# Designing a minibinder against a bacterial DUF86 protein

The binder covers a patch of a bacterial DUF86 domain-containing protein where charged and polar helix surfaces meet a largely hydrophobic loop. All structures and binding outcomes here are computed, not measured.

Target: MVDKEKIRSKIQFIQANILKLQQLKERPQEEFLRDFRNVEAAKHLLQVSIEAMLDIANHIIARNRWTTPATSADSFKILAEKGFFSPEELETFLKMIRFRNRIVPIYQAIDDKEIYHILQRSLDDFRVFMKRIILQLF

Starting binder, 90 residues: SAEDRRRRERLVDLLLEYLEEAIGRPIPPSYREAAREFIERLPAEAVERILRRAERAARESEGRELDEEGFDQLLDQLVDARREFDRRQQ

The target's helices present Glu51, Asp55, Arg100, Asn101 and Arg102, and the loop presents Val104, Pro105, Ile106 and Tyr107. Every mutation is made in the binder, and each mutant is compared with the template, the best design so far.

## Mutant 1

What does Ala35→Glu do in helix 2?

Prediction: Binding is greatly reduced. Alanine just grazes target Ile106, and with glutamate no reliable complex emerges. A longer, charged side chain probably suits this hydrophobic neighbour poorly.

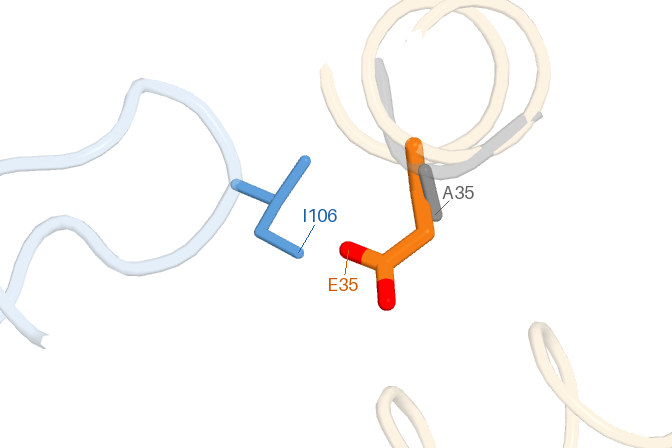
Ala35→Glu near target Ile106, with the old side chain gray, the new one orange and target residues blue. In every panel, a dashed line is a polar contact in that particular model; the text follows the consensus of the predictions, so the two can differ.

## Mutant 2

How does Asp76→Arg fare in helix 4?

Prediction: The modelled interaction gets much weaker. Aspartate forms a salt bridge with target Arg100 and hydrogen-bonds to Thr71 and the Ala73 backbone. The mutant finds no dependable placement, perhaps because it brings bulk and positive charge toward Arg100.

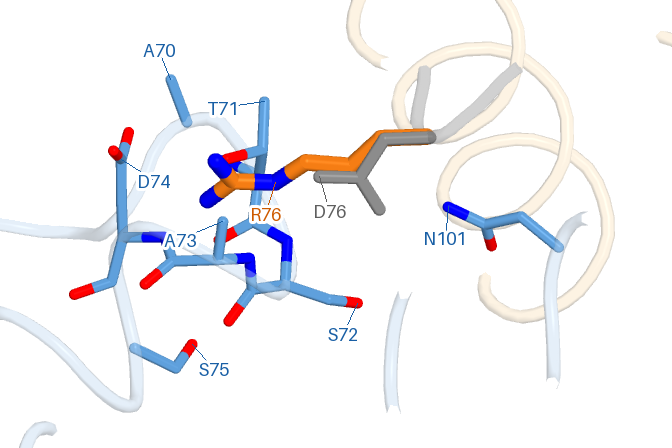
Asp76→Arg laid onto the template's pose, near target Thr71, Ser72, Ala73 and Asn101.

## Mutant 3

What about Asp76→Pro?

Prediction: Modelled binding falls sharply, and the docking becomes uncertain. Proline cannot reproduce aspartate's polar contacts and, lacking a backbone NH, may also distort helix 4.

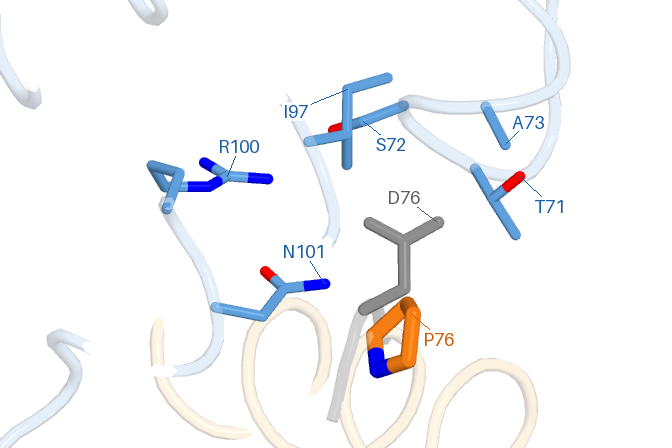
Asp76→Pro near target Thr71, Ser72, Arg100 and Asn101.

## Mutant 4

What follows from Arg83→Tyr in helix 4?

Prediction: The modelled interaction gets stronger, making this the template. Arginine forms salt bridges with target Glu51 and Asp55 but lies near the like-charged Arg100. Tyrosine rests against Glu51, Leu54 and Asp55 and hydrogen-bonds to Asp55 and Asn58. Broader packing without the repulsion plausibly outweighs the lost salt bridges.

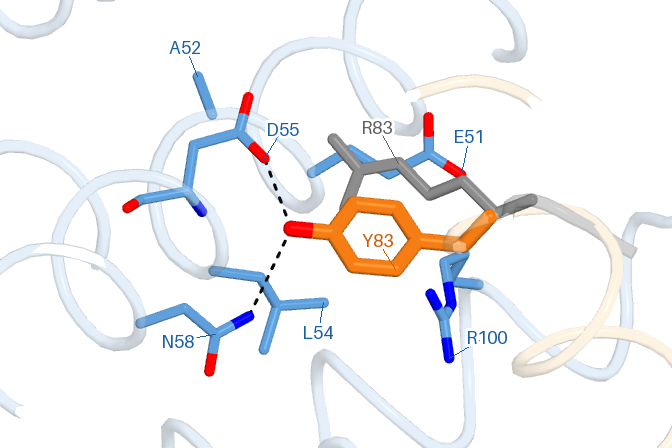
Arg83→Tyr among target Glu51, Leu54, Asp55, Asn58 and Arg100.

## Mutant 5

What is the effect of Leu78→Met in helix 4?

Prediction: Expected binding is heavily reduced. Leucine only brushes target Ile106, yet methionine leaves no credible binding mode. So faint a contact does not explain the loss.

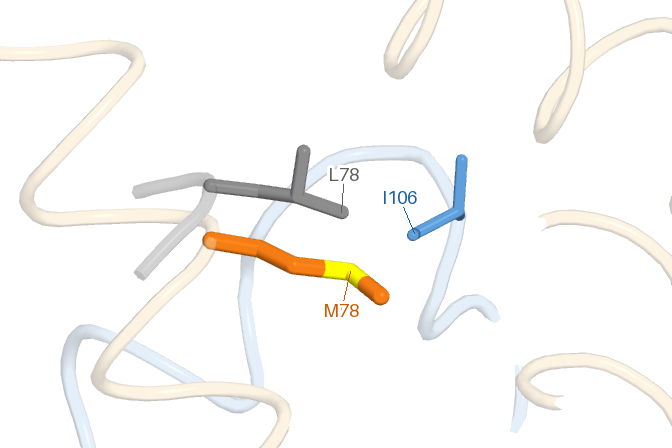
Leu78→Met beside target Ile106.

## Mutant 6

How does Phe38→Val behave in helix 2?

Prediction: The computed interaction weakens greatly. The ring lies against target Ile106, whereas the valine mutant cannot be placed reliably. Valine is hydrophobic too, but probably too short to fill the space.

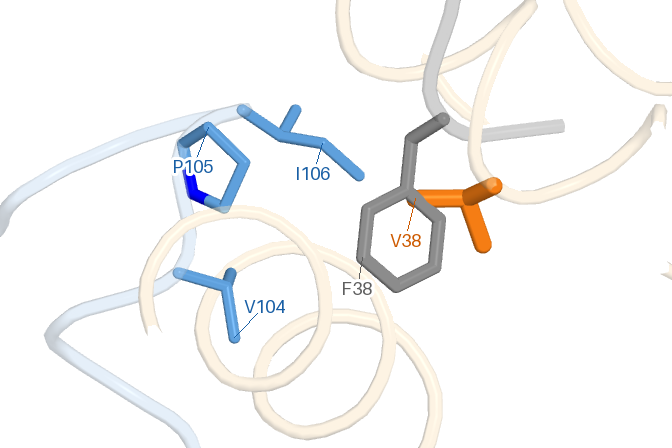
Phe38→Val laid onto the template's pose, near target Val104, Pro105 and Ile106.

## Mutant 7

What happens with Leu78→Phe?

Prediction: Modelled binding is far weaker, with no settled complex. Like methionine, phenylalanine keeps a hydrophobic group at the position near target Ile106, so leucine's particular shape may matter, possibly for the binder's own packing.

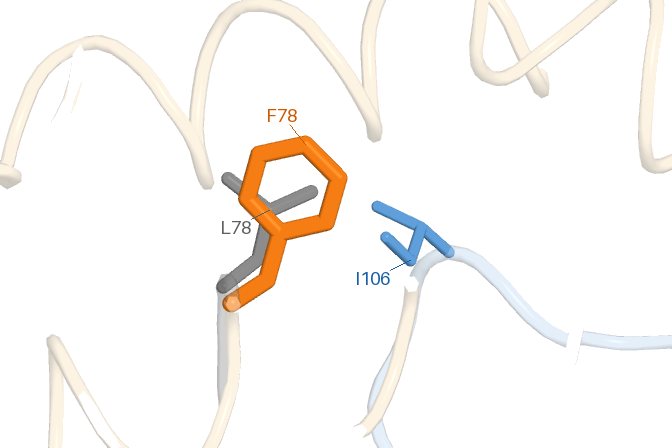
Leu78→Phe beside target Ile106.

## Mutant 8

What does Asp72→Asn do in helix 4?

Prediction: Computed binding is improved, and the mutation joins the template. The salt bridge to target Arg102 gives way to simple packing, while binder Leu75 gains contact with target Val104. A neutral amide may let the helix seat better.

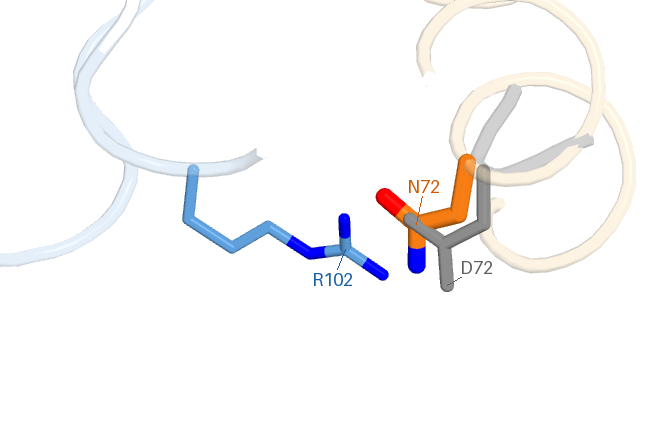
Asp72→Asn next to target Arg102.

## Mutant 9

How does Asp76→Arg fare on this template?

Prediction: Expected binding is reduced. Here aspartate hydrogen-bonds to target Asn101 and pairs with Arg102, while arginine merely skims Thr71 and Asn101. Binder Asn72 and Leu75 also lose contacts. Again, a large positive residue seems ill suited to this arginine-rich stretch.

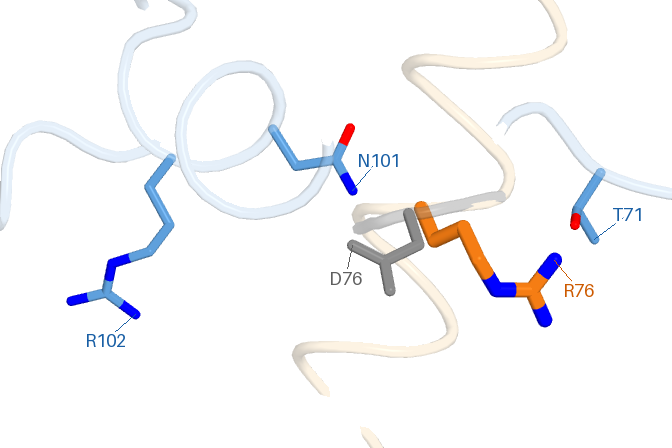
Asp76→Arg near target Thr71, Asn101 and Arg102.

## Mutant 10

What comes of Phe38→Ser?

Prediction: The modelled interaction becomes much weaker. Phenylalanine now covers target Val104, Pro105 and Ile106, and serine yields no trustworthy arrangement. Together with valine, this suggests a need for hydrophobic bulk.

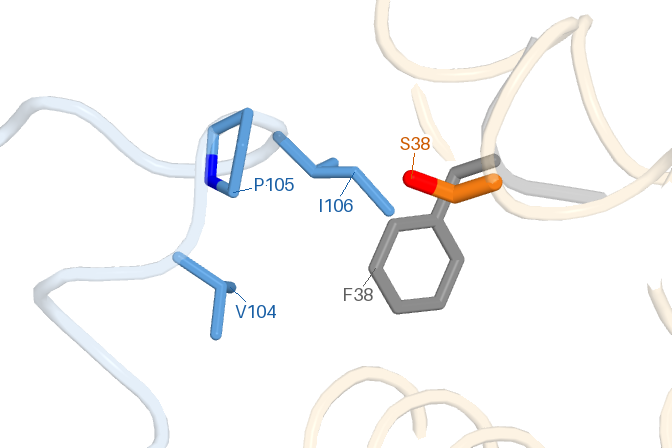
Phe38→Ser facing target Val104, Pro105 and Ile106.

## Mutant 11

And Asp76→Gly?

Prediction: The computed interaction strengthens, so glycine is carried forward. It gives up the hydrogen bond to target Asn101 and the salt bridge to Arg102, but binder Leu75 now packs against Asn101. The charge is evidently dispensable here. Glycine may make room without arginine's bulk or proline's backbone constraint.

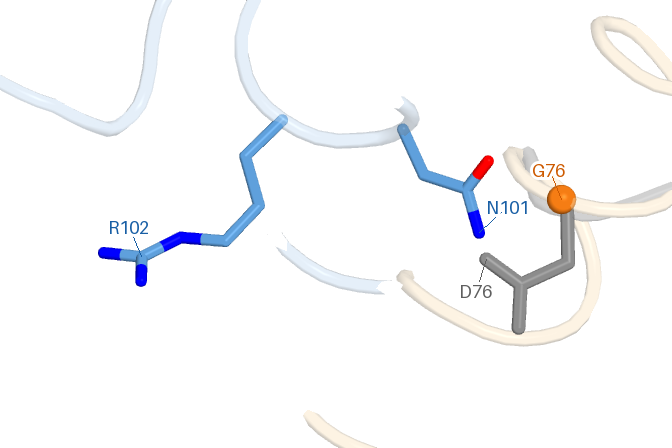
Asp76→Gly near target Asn101 and Arg102.

## Mutant 12

What does Arg82→Gln do in helix 4?

Prediction: Modelled binding is essentially unchanged, and the template stays. Neither side chain holds a lasting contact with the target. A new hydrogen bond from binder Ser30 to target Gln108 brings no clear benefit.

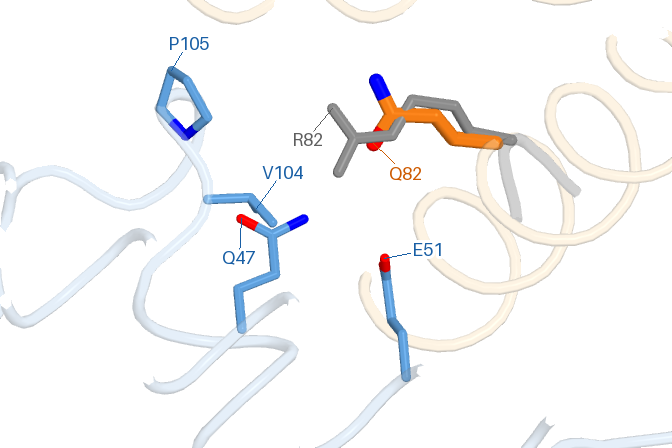
Arg82→Gln with target Gln47, Glu51, Val104 and Pro105.

## Mutant 13

How does Tyr83→Trp compare?

Prediction: The modelled interaction gets weaker. Tryptophan still lies against target Glu51, Leu54 and Asp55, but the hydrogen bonds to Asp55 and Asn58 vanish, as does binder Arg87's packing against Asp55. Tyrosine's hydroxyl probably contributes alongside its ring.

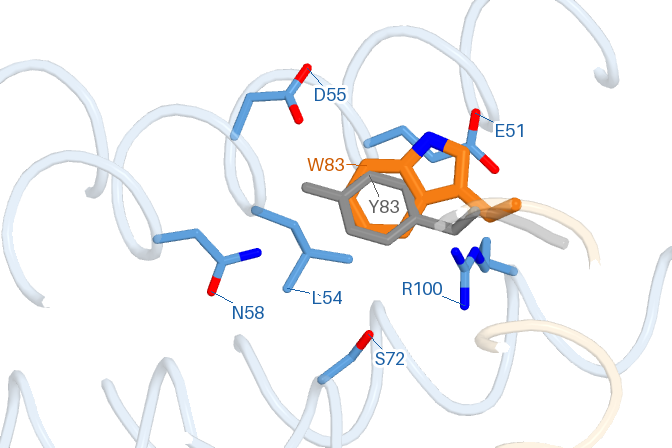
Tyr83→Trp among target Glu51, Leu54, Asp55 and Asn58.

## Mutant 14

What results from Phe71→Leu in helix 4?

Prediction: Expected binding is improved, giving a new template. Phe71 meets target Tyr107 in the starting design, but by now neither it nor leucine touches the target consistently. The contacts leave this gain unexplained.

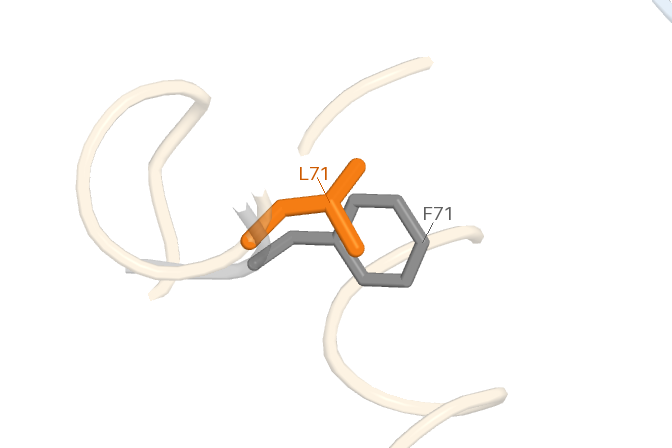
Phe71→Leu, with no target residue close enough to draw.

## Mutant 15

What does Leu75→Gly do in helix 4?

Prediction: Computed binding is reduced. Leucine presses against target Asn101, which glycine hardly reaches. Contacts with the target loop rearrange, with binder Leu15 and Phe38 leaving Ile106 and Leu19 moving from Tyr107 to Ile106. Leucine's bulk may help hold the binder in register.

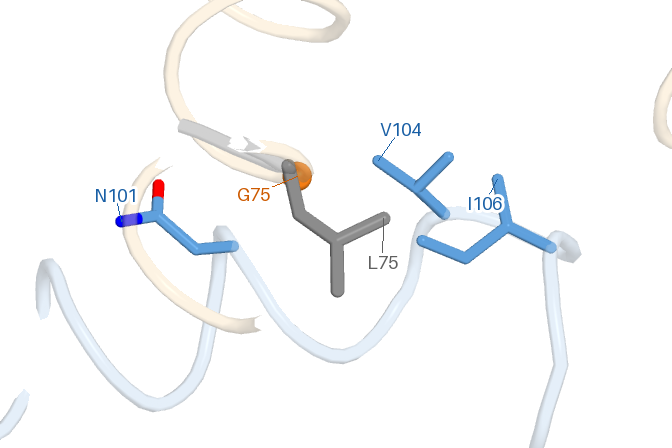
Leu75→Gly near target Asn101, Val104 and Ile106.

## Mutant 16

How does Ile39→Leu fare in helix 2?

Prediction: Modelled binding drops steeply. Isoleucine has no persistent target contact, whereas leucine, along with binder Ala35, packs against target Ile106. However, binder Leu15 loses Ile106 and Leu19 loses Tyr107, so the new contacts may displace more useful ones.

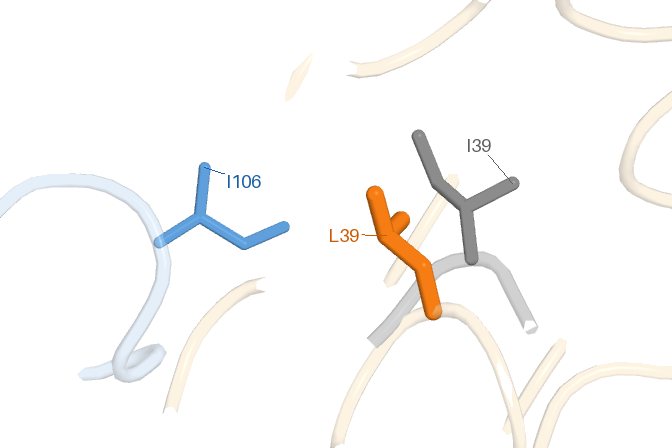
Ile39→Leu beside target Ile106.

## Mutant 17

What is the effect of Ile27→Phe in a binder loop?

Prediction: The computed interaction weakens. Isoleucine makes no regular target contact, and phenylalanine only grazes target Ile106, which binder Ala35 now also meets. These small changes offer no clear explanation.

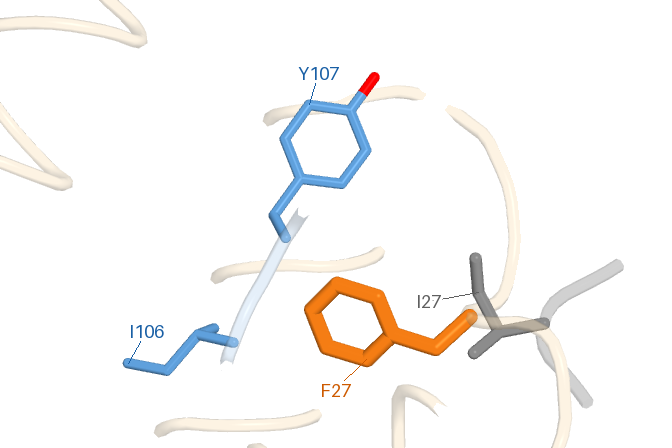
Ile27→Phe near target Ile106 and Tyr107, with the old binder laid onto the new pose.

## The final design

Mutant 14 is the best overall, combining Phe71→Leu, Asp72→Asn, Asp76→Gly and Arg83→Tyr. Its predicted binding is greatly improved over the start, and its interface is modelled with confidence.

Final binder: SAEDRRRRERLVDLLLEYLEEAIGRPIPPSYREAAREFIERLPAEAVERILRRAERAARESEGRELDEEGLNQLLGQLVDARYEFDRRQQ

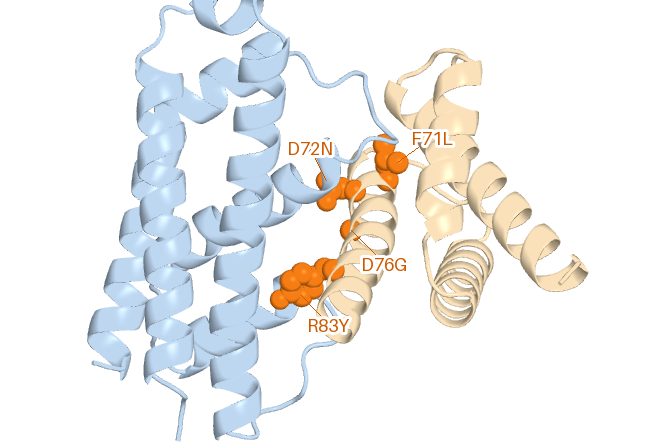
The final complex, with the target pale blue, the binder pale orange and side chains that differ from the start as orange spheres.

## What this target wants

At the target's loop, the predictions favor well-fitted hydrophobic residues: binder Leu15 and Phe38 against Ile106, and Leu19 against Tyr107. Nearby, they favor keeping Ala35, Leu78, Ile27 and Ile39, since extra contact with Ile106 is no guarantee of a gain.

Along binder helix 4, they favor neutral Asn72, which in the final model hydrogen-bonds to target Asn101 and the Arg98 backbone, with Leu75 against Asn101 and glycine at 76. Position 83 does best with tyrosine, which both packs and hydrogen-bonds around target Asp55. Leucine is preferred at 71 for unclear reasons.

Other binder residues support the modelled interface but are never mutated here. Tyr31 meets target Gln108 and Ala109, Val79 lies against Arg100 and Val104, Asp80 engages Ser72 and Arg100, and Arg87 pairs with Asp55.

The predictions argue against shrinking Phe38 or Leu75, placing glutamate at 35, arginine or proline at 76, or tryptophan at 83, and against assuming that every salt bridge is worth keeping.